# Tuning a nanobody against a Pseudoalteromonas META domain protein

The target is a META domain-containing protein from an unclassified Pseudoalteromonas, and the sequence may cover just one domain. The site is a surface of beta strands with neighbouring loops.

Target: MRKNLILAMVLITGLTACAAQDQRTADALKFQHWYLTSIDGQAVKTDNTYVGFIDALQLNGHTGCNHFFASSKVEEQRLQVTNLGMTYRVCEGEVQRNESALLSTLKSSPLLQMDKETLTLTGAHTLTFVVGVAPGT

Starting nanobody: QVQLQESGGGLVQAGGSLRLSCAASGSISSLDYVGWYRQAPGKQRELVAVILDSSIFYADSVKGRFTISRDNAKNTVYLQMDSLRPEDTAVYYCNANLKGSPFAEYWGQGTQVTVSS

The predicted pose of the binder on its target:
């Protein structure tokens, strides 16, 4: 009986700690622009590819080719992206490949890893981002 | 240079309807998207709806109740708000972005919507 009560208390505490960490991650993502710096270890040289998060973790981003908007949430330190809409410009070459890598990774429930200035999404691709202010504003 | 002007805000009882307008000066055909944001007292600004080329995004909290549309001839984007709730009370802002310039955003000054119970 005592061991079962202790196990139940530990499980309840552990579940609340996991949800609290997800909320802290969501709070750290909000109201920032995250600029793409690498895909699978290869540097991205443009400065116009970003993912922005606003209240309710709504996405407002740019693929380097198209603007996009989506809903998102953090669950078990993975980013869940749904309801994506975007513009329909056609780009080619490296820009198109970077767009494809960004979008496929966002749709793959990627693992989030972050510190104060960097974000890593690991899913279909491994994407790294740095926090920043949009150029030309 | 684009300037955005919102109109159509006001006081309405819960369950009522309002239609917001965002009139653009300058070249609306040069805009990549037009969106509506709102900010309630003591809260952060949130995205409500966006109209892009042929795509539309709605926040989950307004889906099925709000409709965004565009009239290119009038250089105007509309937000039809039906089945209004007290939680919809906020300042509503029009926002747009210039085509080909992912960082050239424009904002209106906002219009107040108040939904009484």
């Amino acid at each position: 009986m005592r061991k079962n009560l202790i196990l139940a208390m530990v499980l309840i505490t552990g579940l609340t700690a996991c949800a609290a960490q997800d909320q802290r991650t969501a709070d750290a993502l909000k109201f920032q622009h995250w600029y793409l710096t690498s895909i699978d270890g290869q540097a991205v040289k443009t400065d116009n590819t970003y993912v922005g998060f606003i209240d309710a973790l709504q996405l407002n981003g740019h693929t380097g080719c198209n603007h996009f908007f989506a809903s998102s949430k953090v669950e078990e330190q993975r980013l869940q992206v749904t309801n994506l809409g975007m513009t329909y410009r056609v780009c080619e070459g490296e820009v198109q490949r970077n767009e494809s890598a960004l979008l496929s990774t966002l749709k793959s429930s990627p693992l989030l890893q972050m510190d104060k200035e960097t974000l890593t999404l690991t899913g279909a691709h491994t994407l790294t981002f740095v926090v920043g202010v949009a150029p030309g504003t | 240079q684009v300037q955005l002007q919102e109109s159509g805000g006001g006081l309405v009882q819960a369950g009522g309807s309002l239609r917001l307008s965002c009139a653009a000066s300058g070249s609306i055909s040069s805009l990549d998207y037009v969106g509506w944001y709102r900010q309630a007292p003591g809260k952060q600004r949130e995205l409500v709806a966006v109209i892009l080329d042929s795509s539309i995004f709605y926040a989950d909290s307004v889906k099925g109740r709000f409709t965004i549309s565009r009239d290119n001839a009038k250089n105007t984007v509309y937000l039809q708000m039906d089945s209004l709730r007290p939680e919809d009370t906020a300042v509503y802002y029009c926002n747009a972005n210039l085509k080909g310039s992912p960082f050239a955003e424009y904002w209106g000054q906002g219009t107040q919507v108040t939904v009484s119970s």

Numbering is sequential along each chain, not an antibody scheme. Every structure and outcome here is a computed prediction of the interface, not a measurement. Each round edits the template, meaning the best nanobody so far.

## The CDR loops around target H67 and F69

Round 1 is D32->Q in CDR1, which is predicted to lose a lot of affinity. Binder D32 hydrogen-bonds to target H67, rests against T87 and forms a salt bridge with R89. Glutamine is longer and neutral, but the variant cannot be placed reliably, so the cause is uncertain.

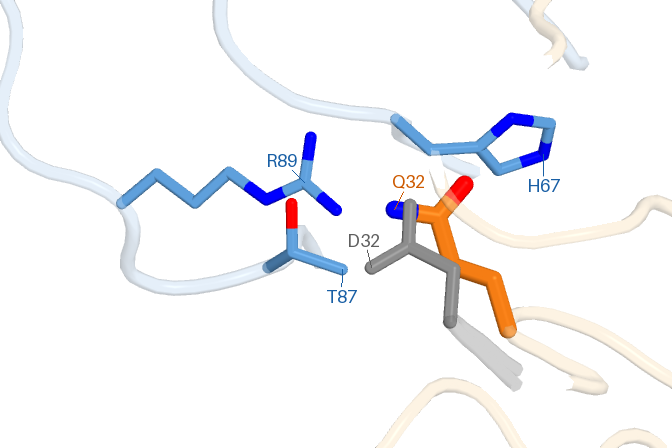
D32->Q beside target H67, T87 and R89, with the old side chain gray, the new one orange and target residues blue. Throughout, dashed lines are the polar contacts of just the one model drawn; only those that persist from model to model count as bonds in the text.

For round 2, F57->W in CDR2, predicted affinity is higher than the template's. Binder F57 lies against target F69 and A70. Tryptophan keeps both, reaches target N83 and hydrogen-bonds to its backbone, so the larger ring and its NH donor probably both help. Binder R45 also gains a backbone hydrogen bond to target D55. W57 joins the template.

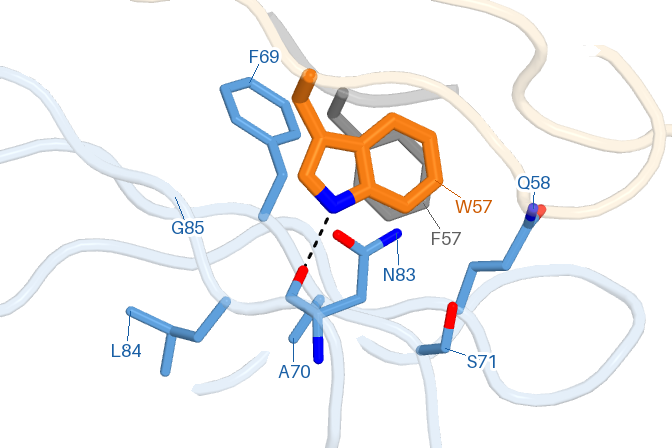
F57->W with target F69, A70, S71 and N83.

Round 3 tries V50->Y/L52->W in CDR2, and in silico affinity declines sharply. Both original side chains touch target F69, and binder L52 also meets M86 and T87. Two bulky rings may overcrowd this spot, but no dependable pose emerges and neither edit is tested alone.

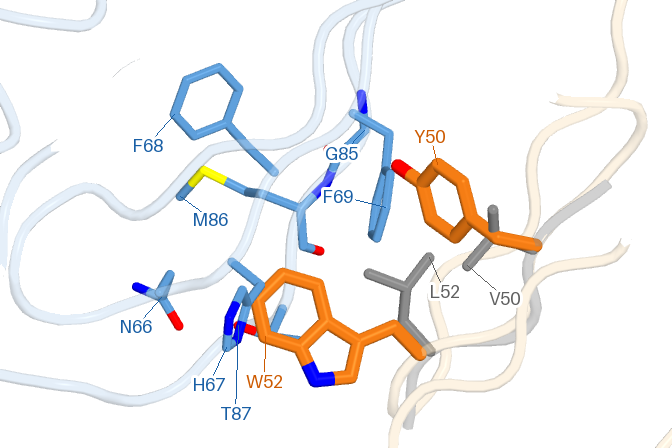
V50->Y/L52->W laid onto the earlier design's pose, near target H67, F69, M86 and T87.

Round 4 is K99->E in CDR3, and the computed outcome is strongly negative for binding. Binder K99 has no consistent target contact, and the charge-reversed variant has no trustworthy pose. The contacts don't explain this one.

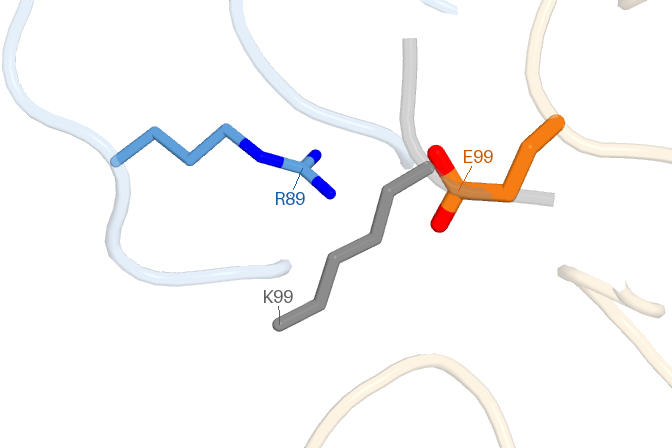
K99->E with target R89.

## The target's G85–Y88 loop and the binder's CDR1

Round 5, S55->F in CDR2, comes out as a predicted gain. Binder S55 hydrogen-bonds to the backbone of target M86. Phenylalanine gives that up and spreads across target F69, G85, M86, T87 and Y88. Glycine has no side chain, so G85 plausibly leaves room for a flat ring to lie close.

Nearby, binder W57 adds a hydrogen bond to the target F69 backbone, while binder L52 loses touch with F69. Binder P102 picks up target Y50. F55 is carried forward.

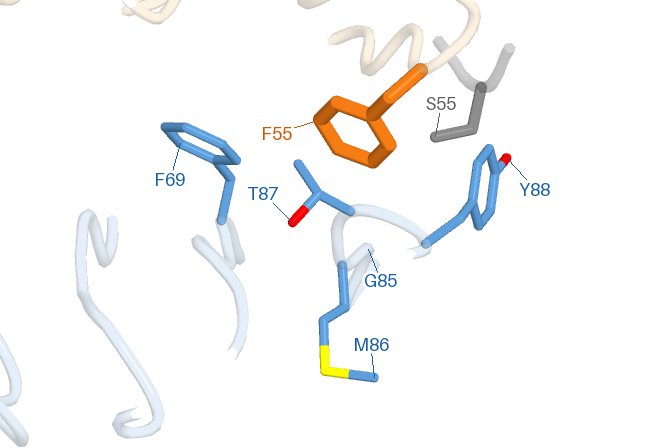
S55->F with target F69, G85, M86, T87 and Y88.

Round 6 is V34->M in CDR1, which is expected to gain affinity. Neither side chain makes steady contact with the target, so any effect is presumably indirect, perhaps through packing inside the nanobody. Binder D32 even loses its salt bridge to target R89, which suggests that pair is dispensable. M34 stays, giving a template of V34->M/S55->F/F57->W.

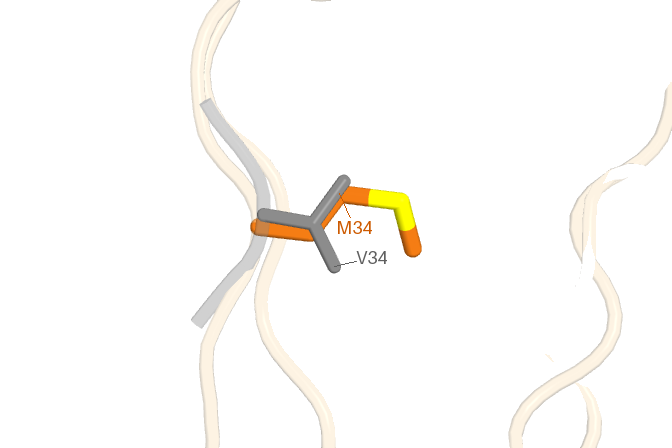
V34->M, with no target residue close enough to draw.

For round 7, F55->H, predicted affinity is much lower. Histidine still touches target G85 and Y88 and hydrogen-bonds to Y88, but lets go of F69, M86 and T87. Binder D32 and W57 also lose hydrogen bonds, to target H67 and the F69 backbone respectively. A smaller, polar ring seems a poor substitute, despite new contacts elsewhere with target H62, H67 and S71.

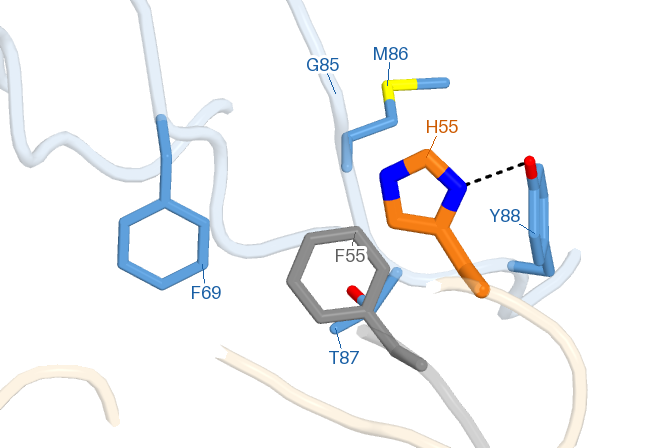
F55->H with target F69 and the G85–Y88 loop.

Round 8 tries Y33->R in CDR1, and modelled affinity falls steeply. Binder Y33 hydrogen-bonds to target N60 and sits against H67 and F69. Arginine keeps only the F69 contact. A flexible, charged side chain is probably ill-suited to packing against these two rings.

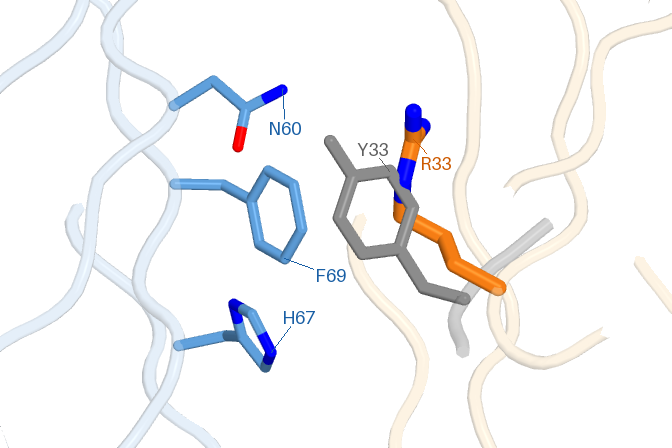
Y33->R with target N60, H67 and F69.

Round 9 is F55->I, with a computed outcome that is negative for binding. Where phenylalanine covers target F69 and the loop, isoleucine only grazes Y88. Binder W57 loses its bond to the F69 backbone, and the return of binder D32's salt bridge to target R89 doesn't compensate. Hydrophobicity alone apparently isn't enough, since this branched side chain lacks the ring's reach and flat face.

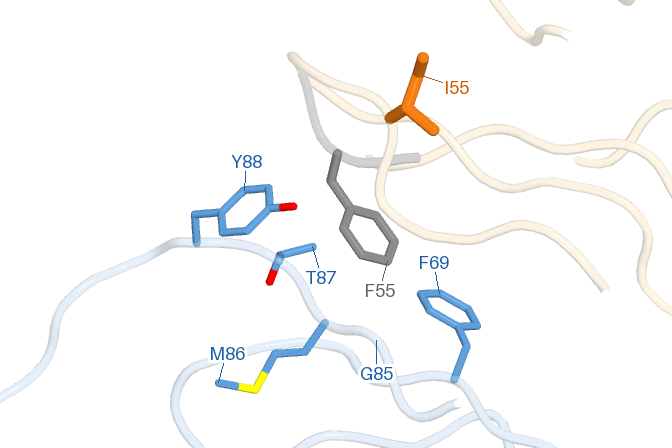
F55->I with target F69, G85, M86, T87 and Y88.

Round 10 pairs F55->H/A59->G in CDR2, and the predicted verdict is a large loss. Histidine now holds only target Y88. Binder A59 just brushes target Q58 and N83, and glycine keeps neither. Binder D60 trades packing on target N83 for a hydrogen bond to S71. Histidine alone fares badly in round 7, so glycine offers no rescue, though its own effect is unclear.

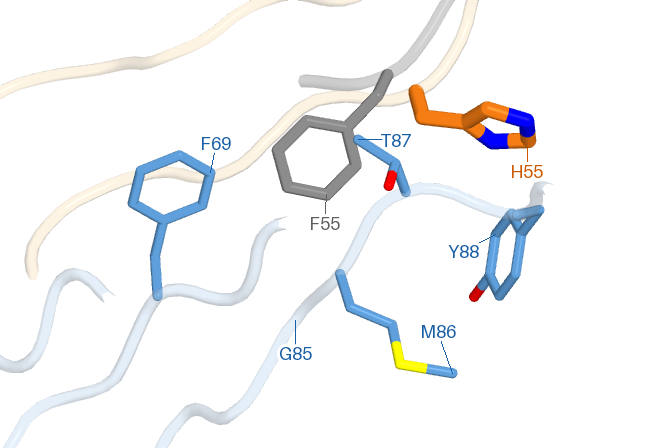
The F55->H edit of this pair, with target F69 and G85–Y88.

## The CDR2 contacts from target N83 to Y88

Round 11 is W57->M, which is expected to give up much affinity. Methionine still touches target F69 and A70, but loses the N83 contact and both hydrogen bonds to the target backbone. The pose shifts, with binder Y58 and D60 releasing target N83 and binder F55 leaving target Y88. This suggests the rigid indole helps position its neighbours.

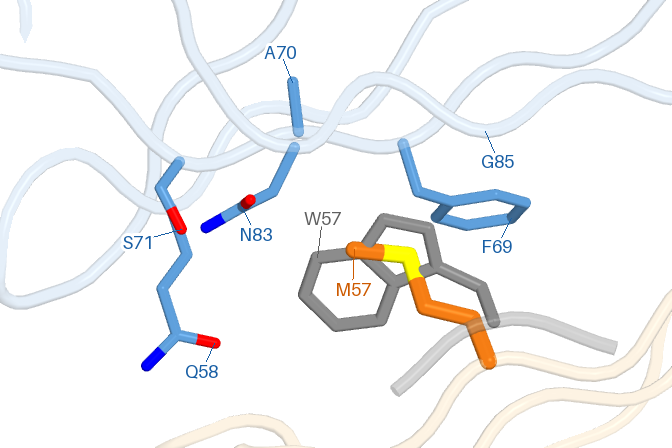
W57->M with target F69, A70, S71 and N83.

For round 12, F55->S, predicted affinity is far below the template's. The reverted serine touches only target T87 and doesn't recover its earlier bond to the M86 backbone. Binder L52 regains target F69, but that seemingly cannot replace the ring's broad coverage.

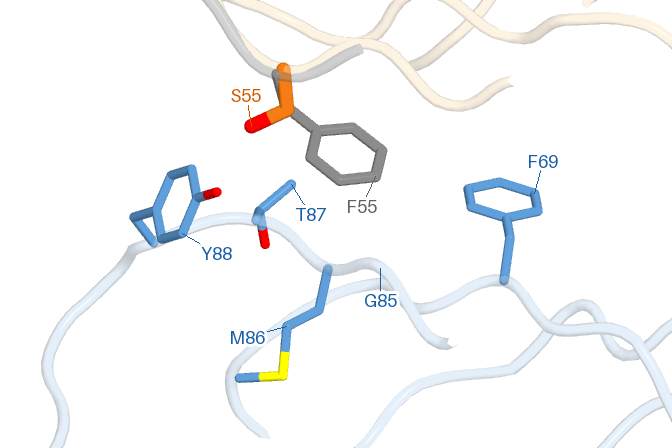
F55->S with target F69, G85, M86, T87 and Y88.

## The binder's three CDRs on the target's strands and loops

Round 13 tries D32->H, and in silico affinity drops heavily. Histidine keeps the aspartate's hydrogen bond to target H67 and adds packing against it, so the contacts don't account for the drop. Both replacements at binder position 32 are larger and remove the negative charge, and either property could matter.

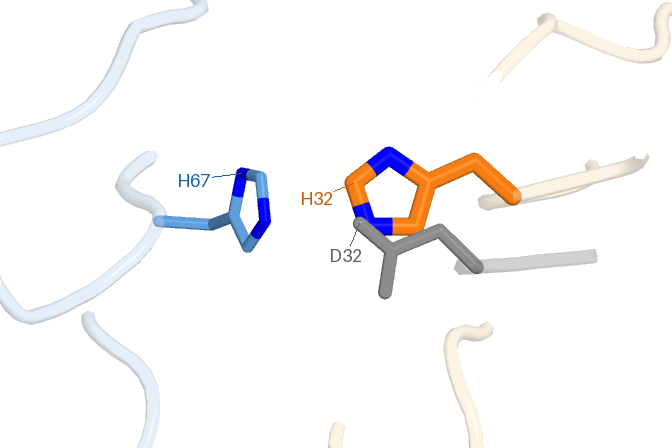
D32->H with target H67.

Round 14 is the reversion W57->F, computed to be very unfavourable for binding. Phenylalanine touches target F69 and N83, but loses A70 and has no donor for the backbone hydrogen bonds. The pose moves, binder D60 and K63 lose target N83, and binder F55 loses target Y88. As with methionine, the likely problem is losing tryptophan's combination of size and hydrogen bonding.

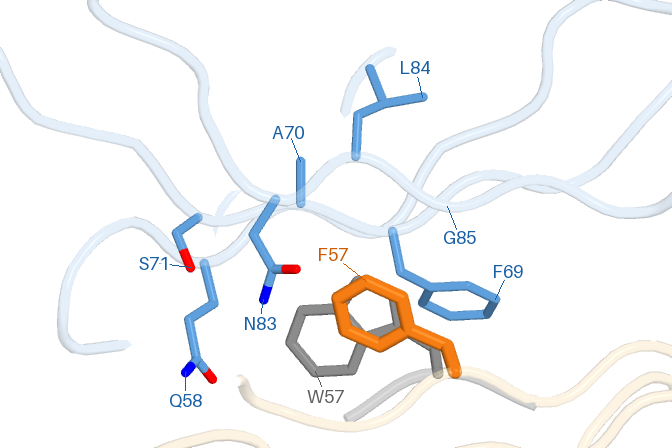
W57->F with target F69, A70, N83 and G85.

Round 15 combines Y33->L/F103->L, in CDR1 and CDR3, for a predicted gain. Binder L33 keeps tyrosine's packing on target H67 and F69, without the hydrogen bond to N60. Binder F103 touches target H33 and A134, whereas L103 sits among target H33, Y35, Y50 and P135. Elsewhere, binder D60 gains a hydrogen bond to target S71, and binder W57 loses its bond to the F69 backbone.

Compact leucines may fit these ring-lined surfaces well, but the credit cannot be split between them. Both enter the template.

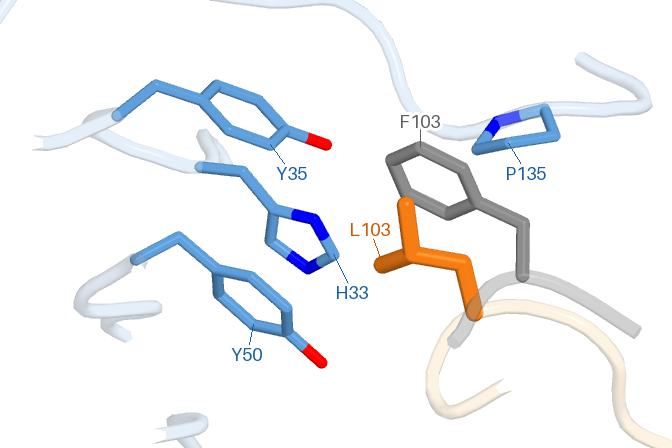
F103->L with target H33, Y35, Y50 and P135, with the old binder laid onto the new pose.

Round 16 is F55->V, which is predicted to weaken binding greatly. Phenylalanine's spread over target F69 and G85–Y88 shrinks to glancing contact with M86 and Y88. Like isoleucine, valine appears too short to span the patch.

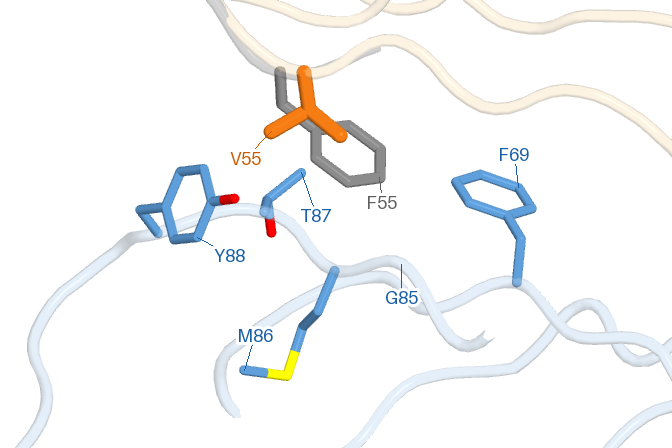
F55->V with target F69, G85, M86, T87 and Y88.

## The whole interface

The best design overall is the round 15 template, Y33->L/V34->M/S55->F/F57->W/F103->L. It is predicted to bind far better than the start, and its interface is modelled with confidence.

Final nanobody: QVQLQESGGGLVQAGGSLRLSCAASGSISSLDLMGWYRQAPGKQRELVAVILDSFIWYADSVKGRFTISRDNAKNTVYLQMDSLRPEDTAVYYCNANLKGSPLAEYWGQGTQVTVSS

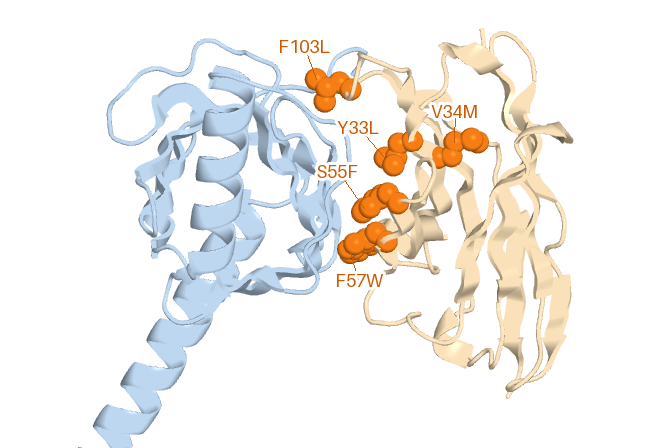
The final complex, with the target pale blue, the binder pale orange and side chains that differ from the start as orange spheres.

The predictions favor hydrophobic cover around target F69, supplied by binder L33, L47, V50, F55 and W57. Binder position 55 wants a broad, nonpolar ring lying along the target's G85–Y88 loop. Position 57 wants tryptophan, which bonds to the backbone of target N83 while binder Y58, D60 and K63 add hydrogen bonds to that same residue.

Leucines at binder 33 and 103 are favored as a pair, with L103 and P102 covering the patch around target Y50. Methionine is favored at binder 34, though it makes no steady contact. The framework also takes part, with binder Y37 bonding to target N60 and binder Q44 resting on target F31 and D55.

The predictions argue against smaller, branched or polar side chains at binder 55, methionine or phenylalanine at 57, and arginine at 33. For less clear reasons, they also favor keeping binder D32 and K99 and avoiding bulky aromatics at 50 and 52 together.